A nanobody against an EscE/YscE/SsaE family co-chaperone

The only tryptophan in this target sits between two prolines, in a loop flanked by helices. That loop and the neighboring helical surface make up the site considered here, on an EscE/YscE/SsaE family type III secretion system needle protein co-chaperone from Actinomycetes. All structures and binding outcomes below come from computation, not measurement.

Target sequence: MSLAELQQLLTAAVSGLADARAHSERATGLLGEARQALVDAQAKADPWLPSQYAQAVEGLDQLLVRLSTAEDLVSGYRARL

Starting nanobody: QVQLVETGGGLVQPGGSLRLSCAASGFTFRNSYMGWARQVPGKGLEWVSYIMRAGLAFYQDSVKGRFTISRDNAKSTVYLQMNSLKPEDTAVYYCATVRLSGNGGPEIDSWGQGTQVTVSS

Predicted complex (target, then binder):
Amino acid sequence: MSLAELQQLLTAAVSGLADARAHSERATGLLGEARQALVDAQAKADPWLPSQYAQAVEGLDQLLVRLSTAEDLVSGYRARL
Amino acid sequence: QVQLVETGGGLVQPGGSLRLSCAASGFTFRNSYMGWARQVPGKGLEWVSYIMRAGLAFYQDSVKGRFTISRDNAKSTVYLQMNSLKPEDTAVYYCATVRLSGNGGPEIDSWGQGTQVTVSS
């Protein structure tokens, strides 16, 4: 594998990680909309949220941290070539 | 030692804006949920907003749409942009580290000295 081919693969990998992060951010927005719908559907002064919502949001936060870390590592390696 | 230093408070007229900043040190900032709480005179401490590690943000209903929390992990800093301020927003605002309870509600772990925000004609 040539250096040029390696750099092309690393560029594609960074692009793929950025795309995955963007999709994960959009999913977070949709979960926020779902939260609002759950609150509105209960028509109460003090609505509750199921534990599955909190678990999903924390899972998305963890995924976004991991994607950002991976993107930084690959970008850093590429920059040193 | 966790250190949280709030700045940006002051006196502002109703409808005005302020931007609070919080400089954090003494812990791994990027691994913590961060937030803002406030002490309204005659009431207990209440959470205002919190932000997860990757930037997922949550707001108390009374401030939703008017306040925006953000974080800069490179600077270990949390911000609260407060727009359309009302007299009832008058409080001491504290920067805080946050944990989630078993049902997903925010719990304040550590908090700073606070900064006064006064909204008055």
């Amino acid at each position: 594998m040539s250096l040029a081919e390696l750099q092309q693969l690393l560029t594609a990998a960074v692009s793929g990680l950025a795309d995955a992060r963007a999709h994960s951010e959009r999913a977070t927005g949709l979960l926020g909309e779902a939260r609002q719908a759950l609150v509105d559907a209960q028509a109460k002064a003090d609505p509750w949220l199921p534990s599955q919502y909190a678990q999903a949001v924390e899972g998305l936060d963890q995924l976004l941290v991991r994607l950002s870390t991976a993107e930084d590592l690959v970008s850093g390696y590429r920059a040193r070539l | 030692q966790v250190q949280l230093v709030e700045t940006g408070g002051g006196l502002v007229q109703p409808g005005g804006s302020l931007r609070l900043s919080c400089a954090a040190s003494g812990f791994t900032f990027r691994n913590s949920y961060m937030g803002w709480a406030r002490q309204v005179p005659g009431k207990g401490l209440e959470w205002v907003s919190y932000i997860m590690r990757a930037g997922l943000a949550f707001y108390q209903d009374s401030v939703k749409g008017r306040f925006t929390i953000s974080r800069d992990n490179a600077k270990s800093t949390v911000y609260l942009q407060m727009n359309s301020l009302k007299p009832e927003d008058t409080a001491v605002y504290y920067c805080a580290t946050v944990r989630l309870s078993g049902n997903g509600g925010p719990e304040i772990d550590s908090w700073g000295q606070g900064t006064q925000v006064t909204v008055s004609s």

Numbering runs sequentially along each chain, with no antibody scheme. Every change is in the nanobody, and each trial is compared with the parent sequence, the best design up to that point. At the start, the binder's CDR2 gathers around target D61: R53 forms a salt bridge with it, R53 and A54 make backbone hydrogen bonds to it, and M52 and L56 rest against it.

What does A54->M/F58->I/L100->V do? The variant ranks worse. In the parent, binder A54 lies against target L64, F58 against target V57, and L100 against target E58. The variant cannot be placed reliably on the target, so there are no new contacts to compare, and no one change can be blamed.

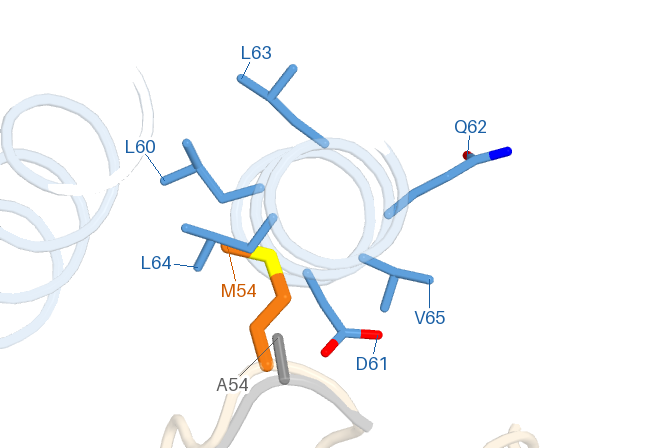
A54->M laid onto the parent's pose near target D61, L64 and V65, with the old side chain gray, the new one orange and target residues blue. The close-ups each come from a single predicted structure, whose polar contacts are dashed; only those that persist from model to model count as bonds in the text.

How does A54->L fare alone? Predicted affinity decreases. The alanine's hydrogen bond to target D61 and its contact with target L64 give way to an uncertain binding mode. A backbone this close to a helix probably leaves little room for a larger side chain, which would also fit the methionine result.

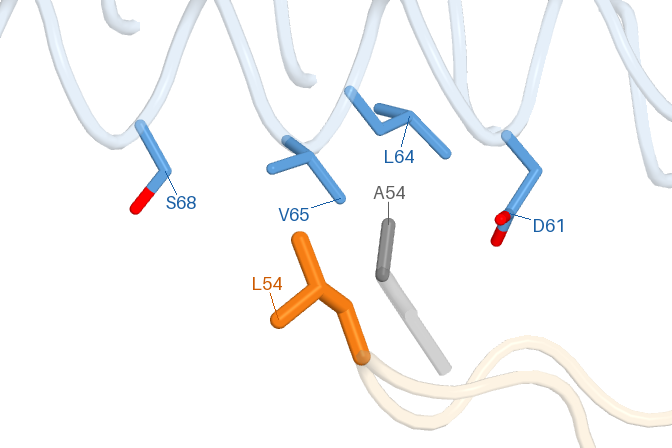
A54->L beside target D61, L64, V65 and S68.

What follows from M52->L/L56->R/N103->S? The ranking is essentially unchanged, and the parent stays. Binder L52 keeps target D61 but loses methionine's contacts with V57 and E58. R56 retains only target T28, and S103 grazes target L49. Binder Y33 now leans on target E58, perhaps offsetting the losses.

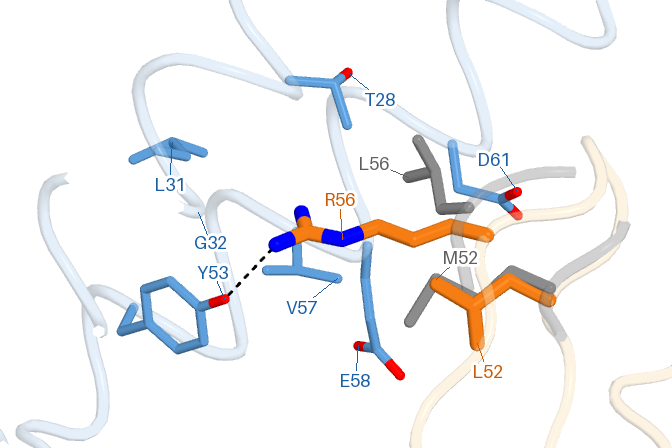
L56->R and M52->L near target T28, V57, E58 and D61.

What is the effect of Y33->H/R53->K/F58->I? It is predicted to destabilize the complex, and no dependable pose emerges. Binder Y33 had only brushed target E58 and D61, while R53 supplied the salt bridge. Lysine keeps the charge but lacks arginine's broad, flat hydrogen-bonding group. That may matter, though either of the other changes could be responsible.

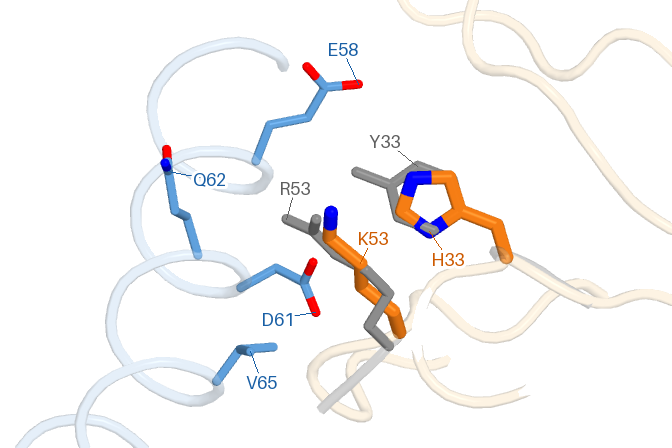
R53->K and Y33->H laid onto the parent's pose near target E58, D61 and Q62.

What happens with G104->S in CDR3? It ranks worse. The glycine makes only a faint contact with target A54, yet the serine variant has no well-defined placement. The contacts do not explain this; an effect on loop shape is one possibility.

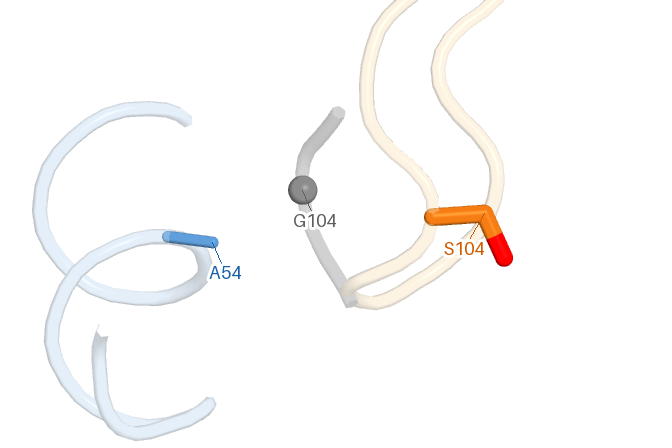
G104->S laid onto the parent's pose beside target A54.

How does M52->W/R53->V/L56->E compare? Predicted affinity falls, and the binding mode becomes uncertain. Valine cannot form the salt bridge to target D61, glutamate brings a negative charge where leucine touched that same aspartate, and tryptophan is much bulkier than methionine. Any of these could contribute.

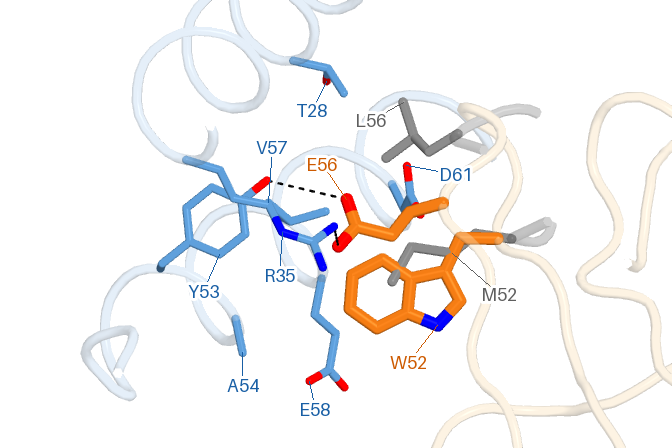
M52->W and L56->E near target T28, V57, E58 and D61.

What about M52->F by itself? This variant ranks worse, with no reliable pose. Methionine lies across target V57, E58 and D61. Since leucine was tolerated in an earlier combination, the position seems to suit an aliphatic chain better than a rigid aromatic ring.

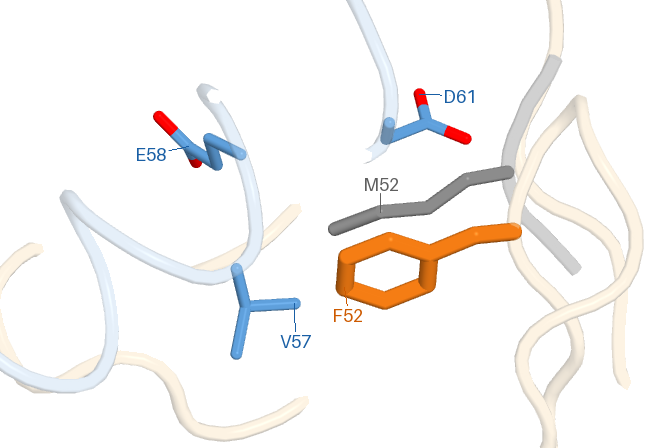
M52->F beside target V57, E58 and D61.

What does L56->F do? It is predicted to stabilize the complex and is carried forward. Leucine touched target T28 and D61, whereas phenylalanine lies on E25, T28 and G29. Glycine has no side chain, so G29 plausibly offers a flat patch of helix for the ring. The pose also shifts: binder Y33 meets target D61, and binder N103 gains a backbone hydrogen bond to target R35 and a contact with L49.

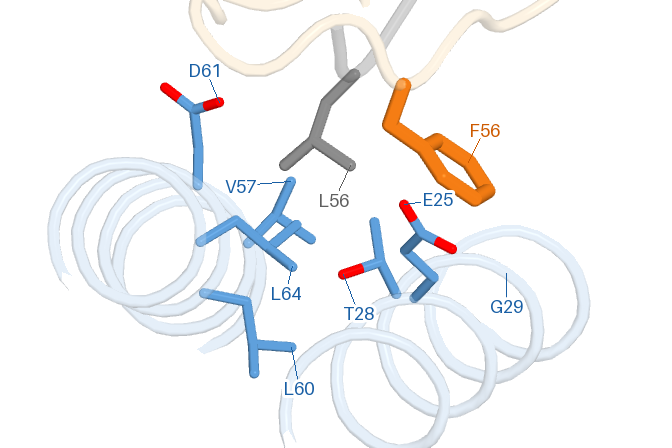
L56->F among target E25, T28, G29 and D61.

With that parent, what comes of M52->L/G102->H? Predicted affinity increases, and both changes join the parent sequence. Binder L52 keeps target D61 and gives up V57, while Y33 moves from target D61 to E58. H102 only skims target L49, P50 and S51, as glycine did, and adds a light touch on target A54. These small differences neither explain the gain nor show which change produces it.

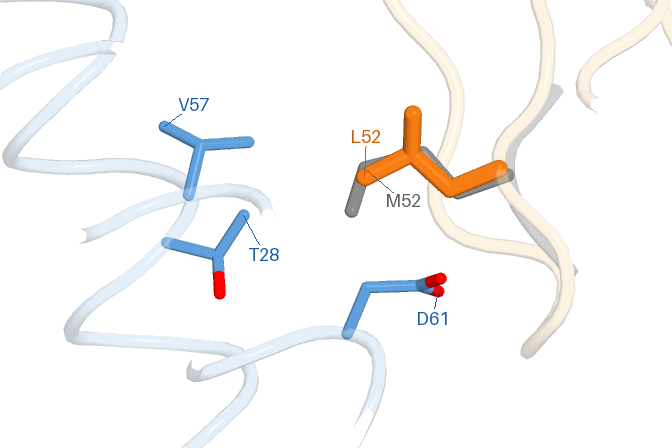
M52->L near target T28, V57 and D61.

How does F56->L/N103->G perform? It ranks far worse. Binder L56 keeps target T28 but trades E25 and G29 for D61 and L64. N103 had hydrogen bonded to target R35 and the backbone of P47 while resting on L49; glycine keeps just a trace of the L49 contact. Binder Y33 gains a hydrogen bond to target E58, which apparently cannot make up for losses in two binder loops.

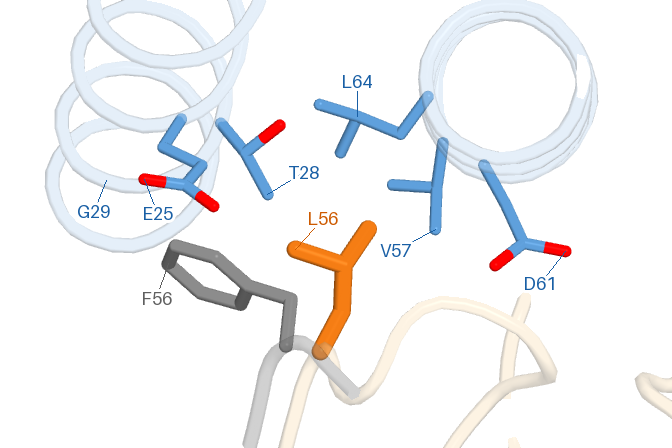
F56->L near target E25, T28, G29, D61 and L64.

What is the result of F58->T/N103->D/G104->P? The variant ranks better and becomes the parent. Binder T58 rests against target R35, where phenylalanine had only glancing contacts with T28, G32 and V57. D103 loses asparagine's hydrogen bonds, but P104 now makes the backbone bond to target R35 and nestles against V39 and P47. Proline may fix a useful loop shape in a way serine could not, although no change here is isolated.

Elsewhere, binder Y33 hydrogen bonds to target E58, and framework K64 to target Q36. The gain comes despite binder D61 approaching the like-charged target D40, F56 losing target E25, and L100 losing target V57.

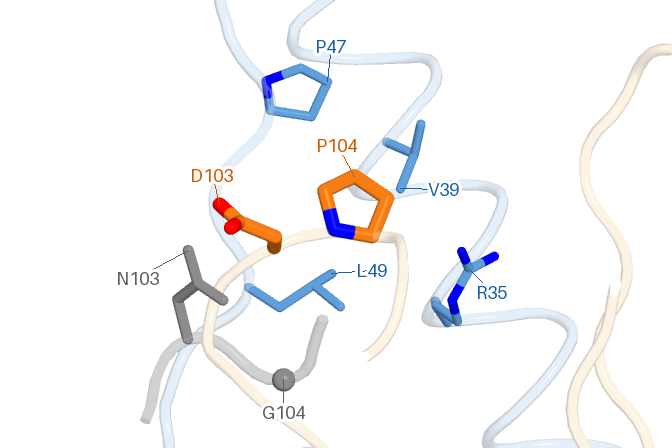
G104->P and N103->D near target R35, V39, P47 and L49, with the earlier binder laid onto the new pose.

Where does R53->P/F56->Q/P104->I lead? Predicted affinity drops sharply, and the nanobody has no dependable placement. The changes remove the salt bridge to target D61, the ring on target T28 and G29, and the proline against target V39 and P47. With all these disturbed together, their separate costs are unknown.

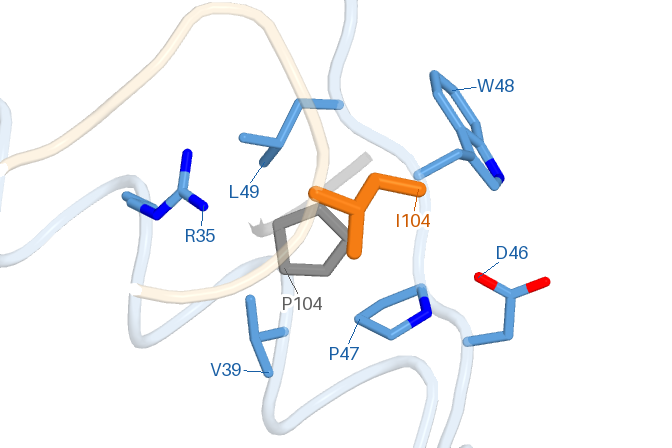
P104->I near target R35, V39, P47 and L49.

What does R53->N/A54->R do? It is predicted to destabilize the complex greatly, leaving the pose unresolved. Both original residues hydrogen bond to target D61. Moving the arginine one place along preserves net charge, but it probably misdirects that charge and crowds the spot beside target L64 where methionine and leucine were also tried.

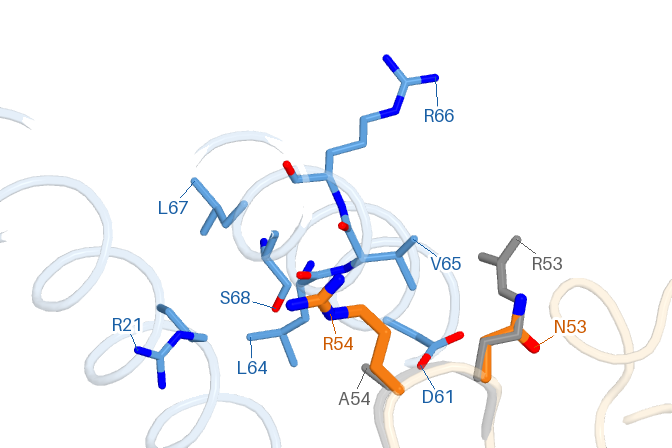
R53->N and A54->R laid onto the parent's pose near target D61, L64 and V65.

How does L52->D/D103->P turn out? It ranks far worse, without a trustworthy pose. Binder L52 touches target D61, so an aspartate there would likely be repelled. D103 has only slight contact with target P47 and L49, but a second consecutive proline could distort CDR3.

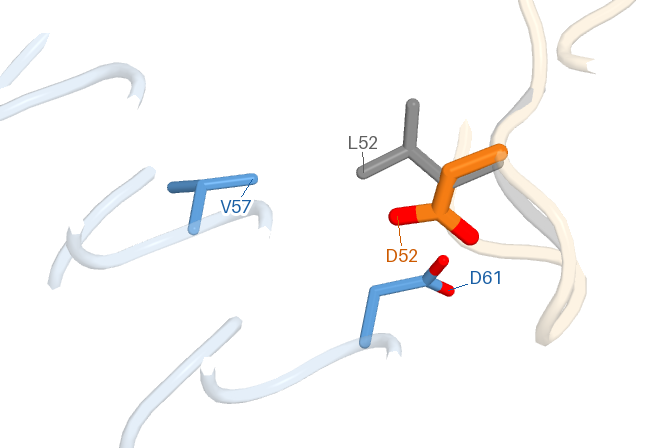
L52->D laid onto the parent's pose near target V57 and D61.

And L52->P/R53->H? There is a large decrease in predicted affinity, and no binding mode stands out. Both parent residues engage target D61. Histidine is shorter than arginine and mostly uncharged, making it a poor salt-bridge partner, while proline may bend the backbone that presents CDR2.

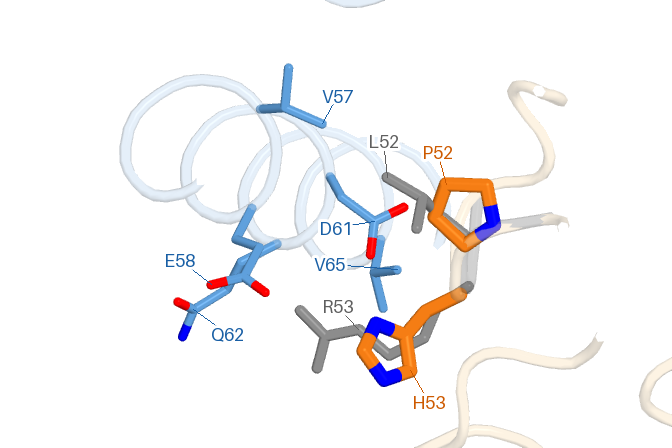
R53->H and L52->P laid onto the parent's pose near target V57, E58 and D61.

What happens with F56->L/H102->K? The variant ranks worse. Binder L56 loses target G29 and touches T28, D61 and L64. In this parent, H102 lies against target W48 and S51 and makes two hydrogen bonds to the backbone of L49. Lysine keeps only the backbone-to-backbone bond, suggesting that the compact, polar ring fits this loop more closely.

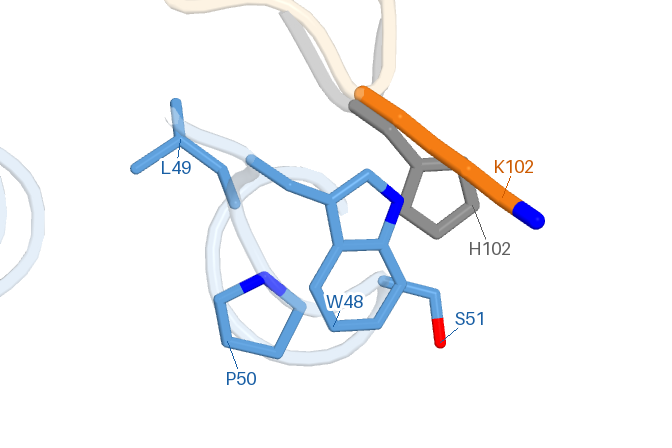
H102->K beside target W48, L49, P50 and S51.

What does F56->L do alone? It is predicted to destabilize the complex. Leucine again keeps target T28 and exchanges G29 for D61 and L64. It touches more residues than phenylalanine, so where the side chain lies seems to matter more than how many neighbors it has. Because this change is costly by itself, the preceding trial does not establish a separate penalty for K102.

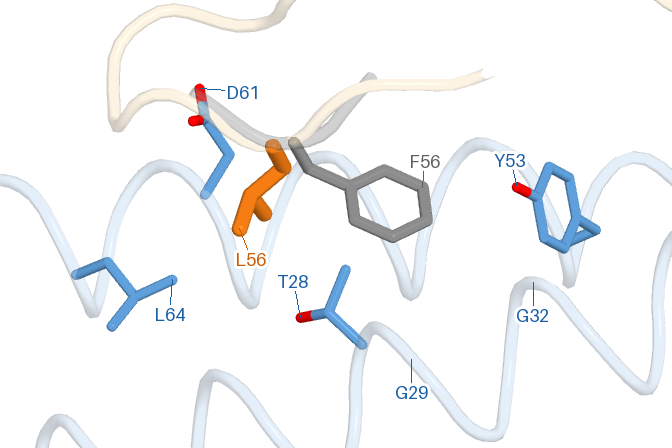
F56->L near target T28, G29, D61 and L64.

The best design overall carries M52->L/L56->F/F58->T/G102->H/N103->D/G104->P. It ranks far better than the starting nanobody, and its interface is predicted with confidence.

Final nanobody: QVQLVETGGGLVQPGGSLRLSCAASGFTFRNSYMGWARQVPGKGLEWVSYILRAGFATYQDSVKGRFTISRDNAKSTVYLQMNSLKPEDTAVYYCATVRLSHDPGPEIDSWGQGTQVTVSS

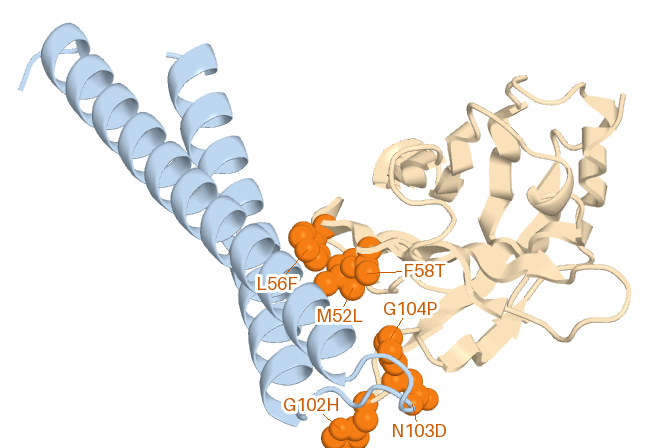
The whole final complex, with the target pale blue, the binder pale orange and side chains that differ from the start as orange spheres.

The predictions favor a binder that surrounds target D61 with CDR2: an aliphatic residue such as leucine at 52, arginine at 53 for the salt bridge, and a small alanine at 54 beside target L64. Every variant lacking R53 ranks worse, although it is never changed alone. The clearest single preference is for phenylalanine over leucine at binder 56, lying on target T28 and G29. Binder Y33 and L100 add contacts with target E58.

Toward the target's tryptophan loop, the favored design places histidine at binder 102 against W48, L49 and S51, and proline at 104 against V39 and P47, with a backbone hydrogen bond to R35. Binder T58 also meets R35, and K64 reaches Q36. The support for H102, P104 and T58 comes from combined changes, so their individual worth is less certain.

The predictions argue against an aromatic ring at binder 52, a large side chain at 54 and serine at 104. More tentatively, they disfavor acidic residues facing target D61 and prolines at binder 52 or 53.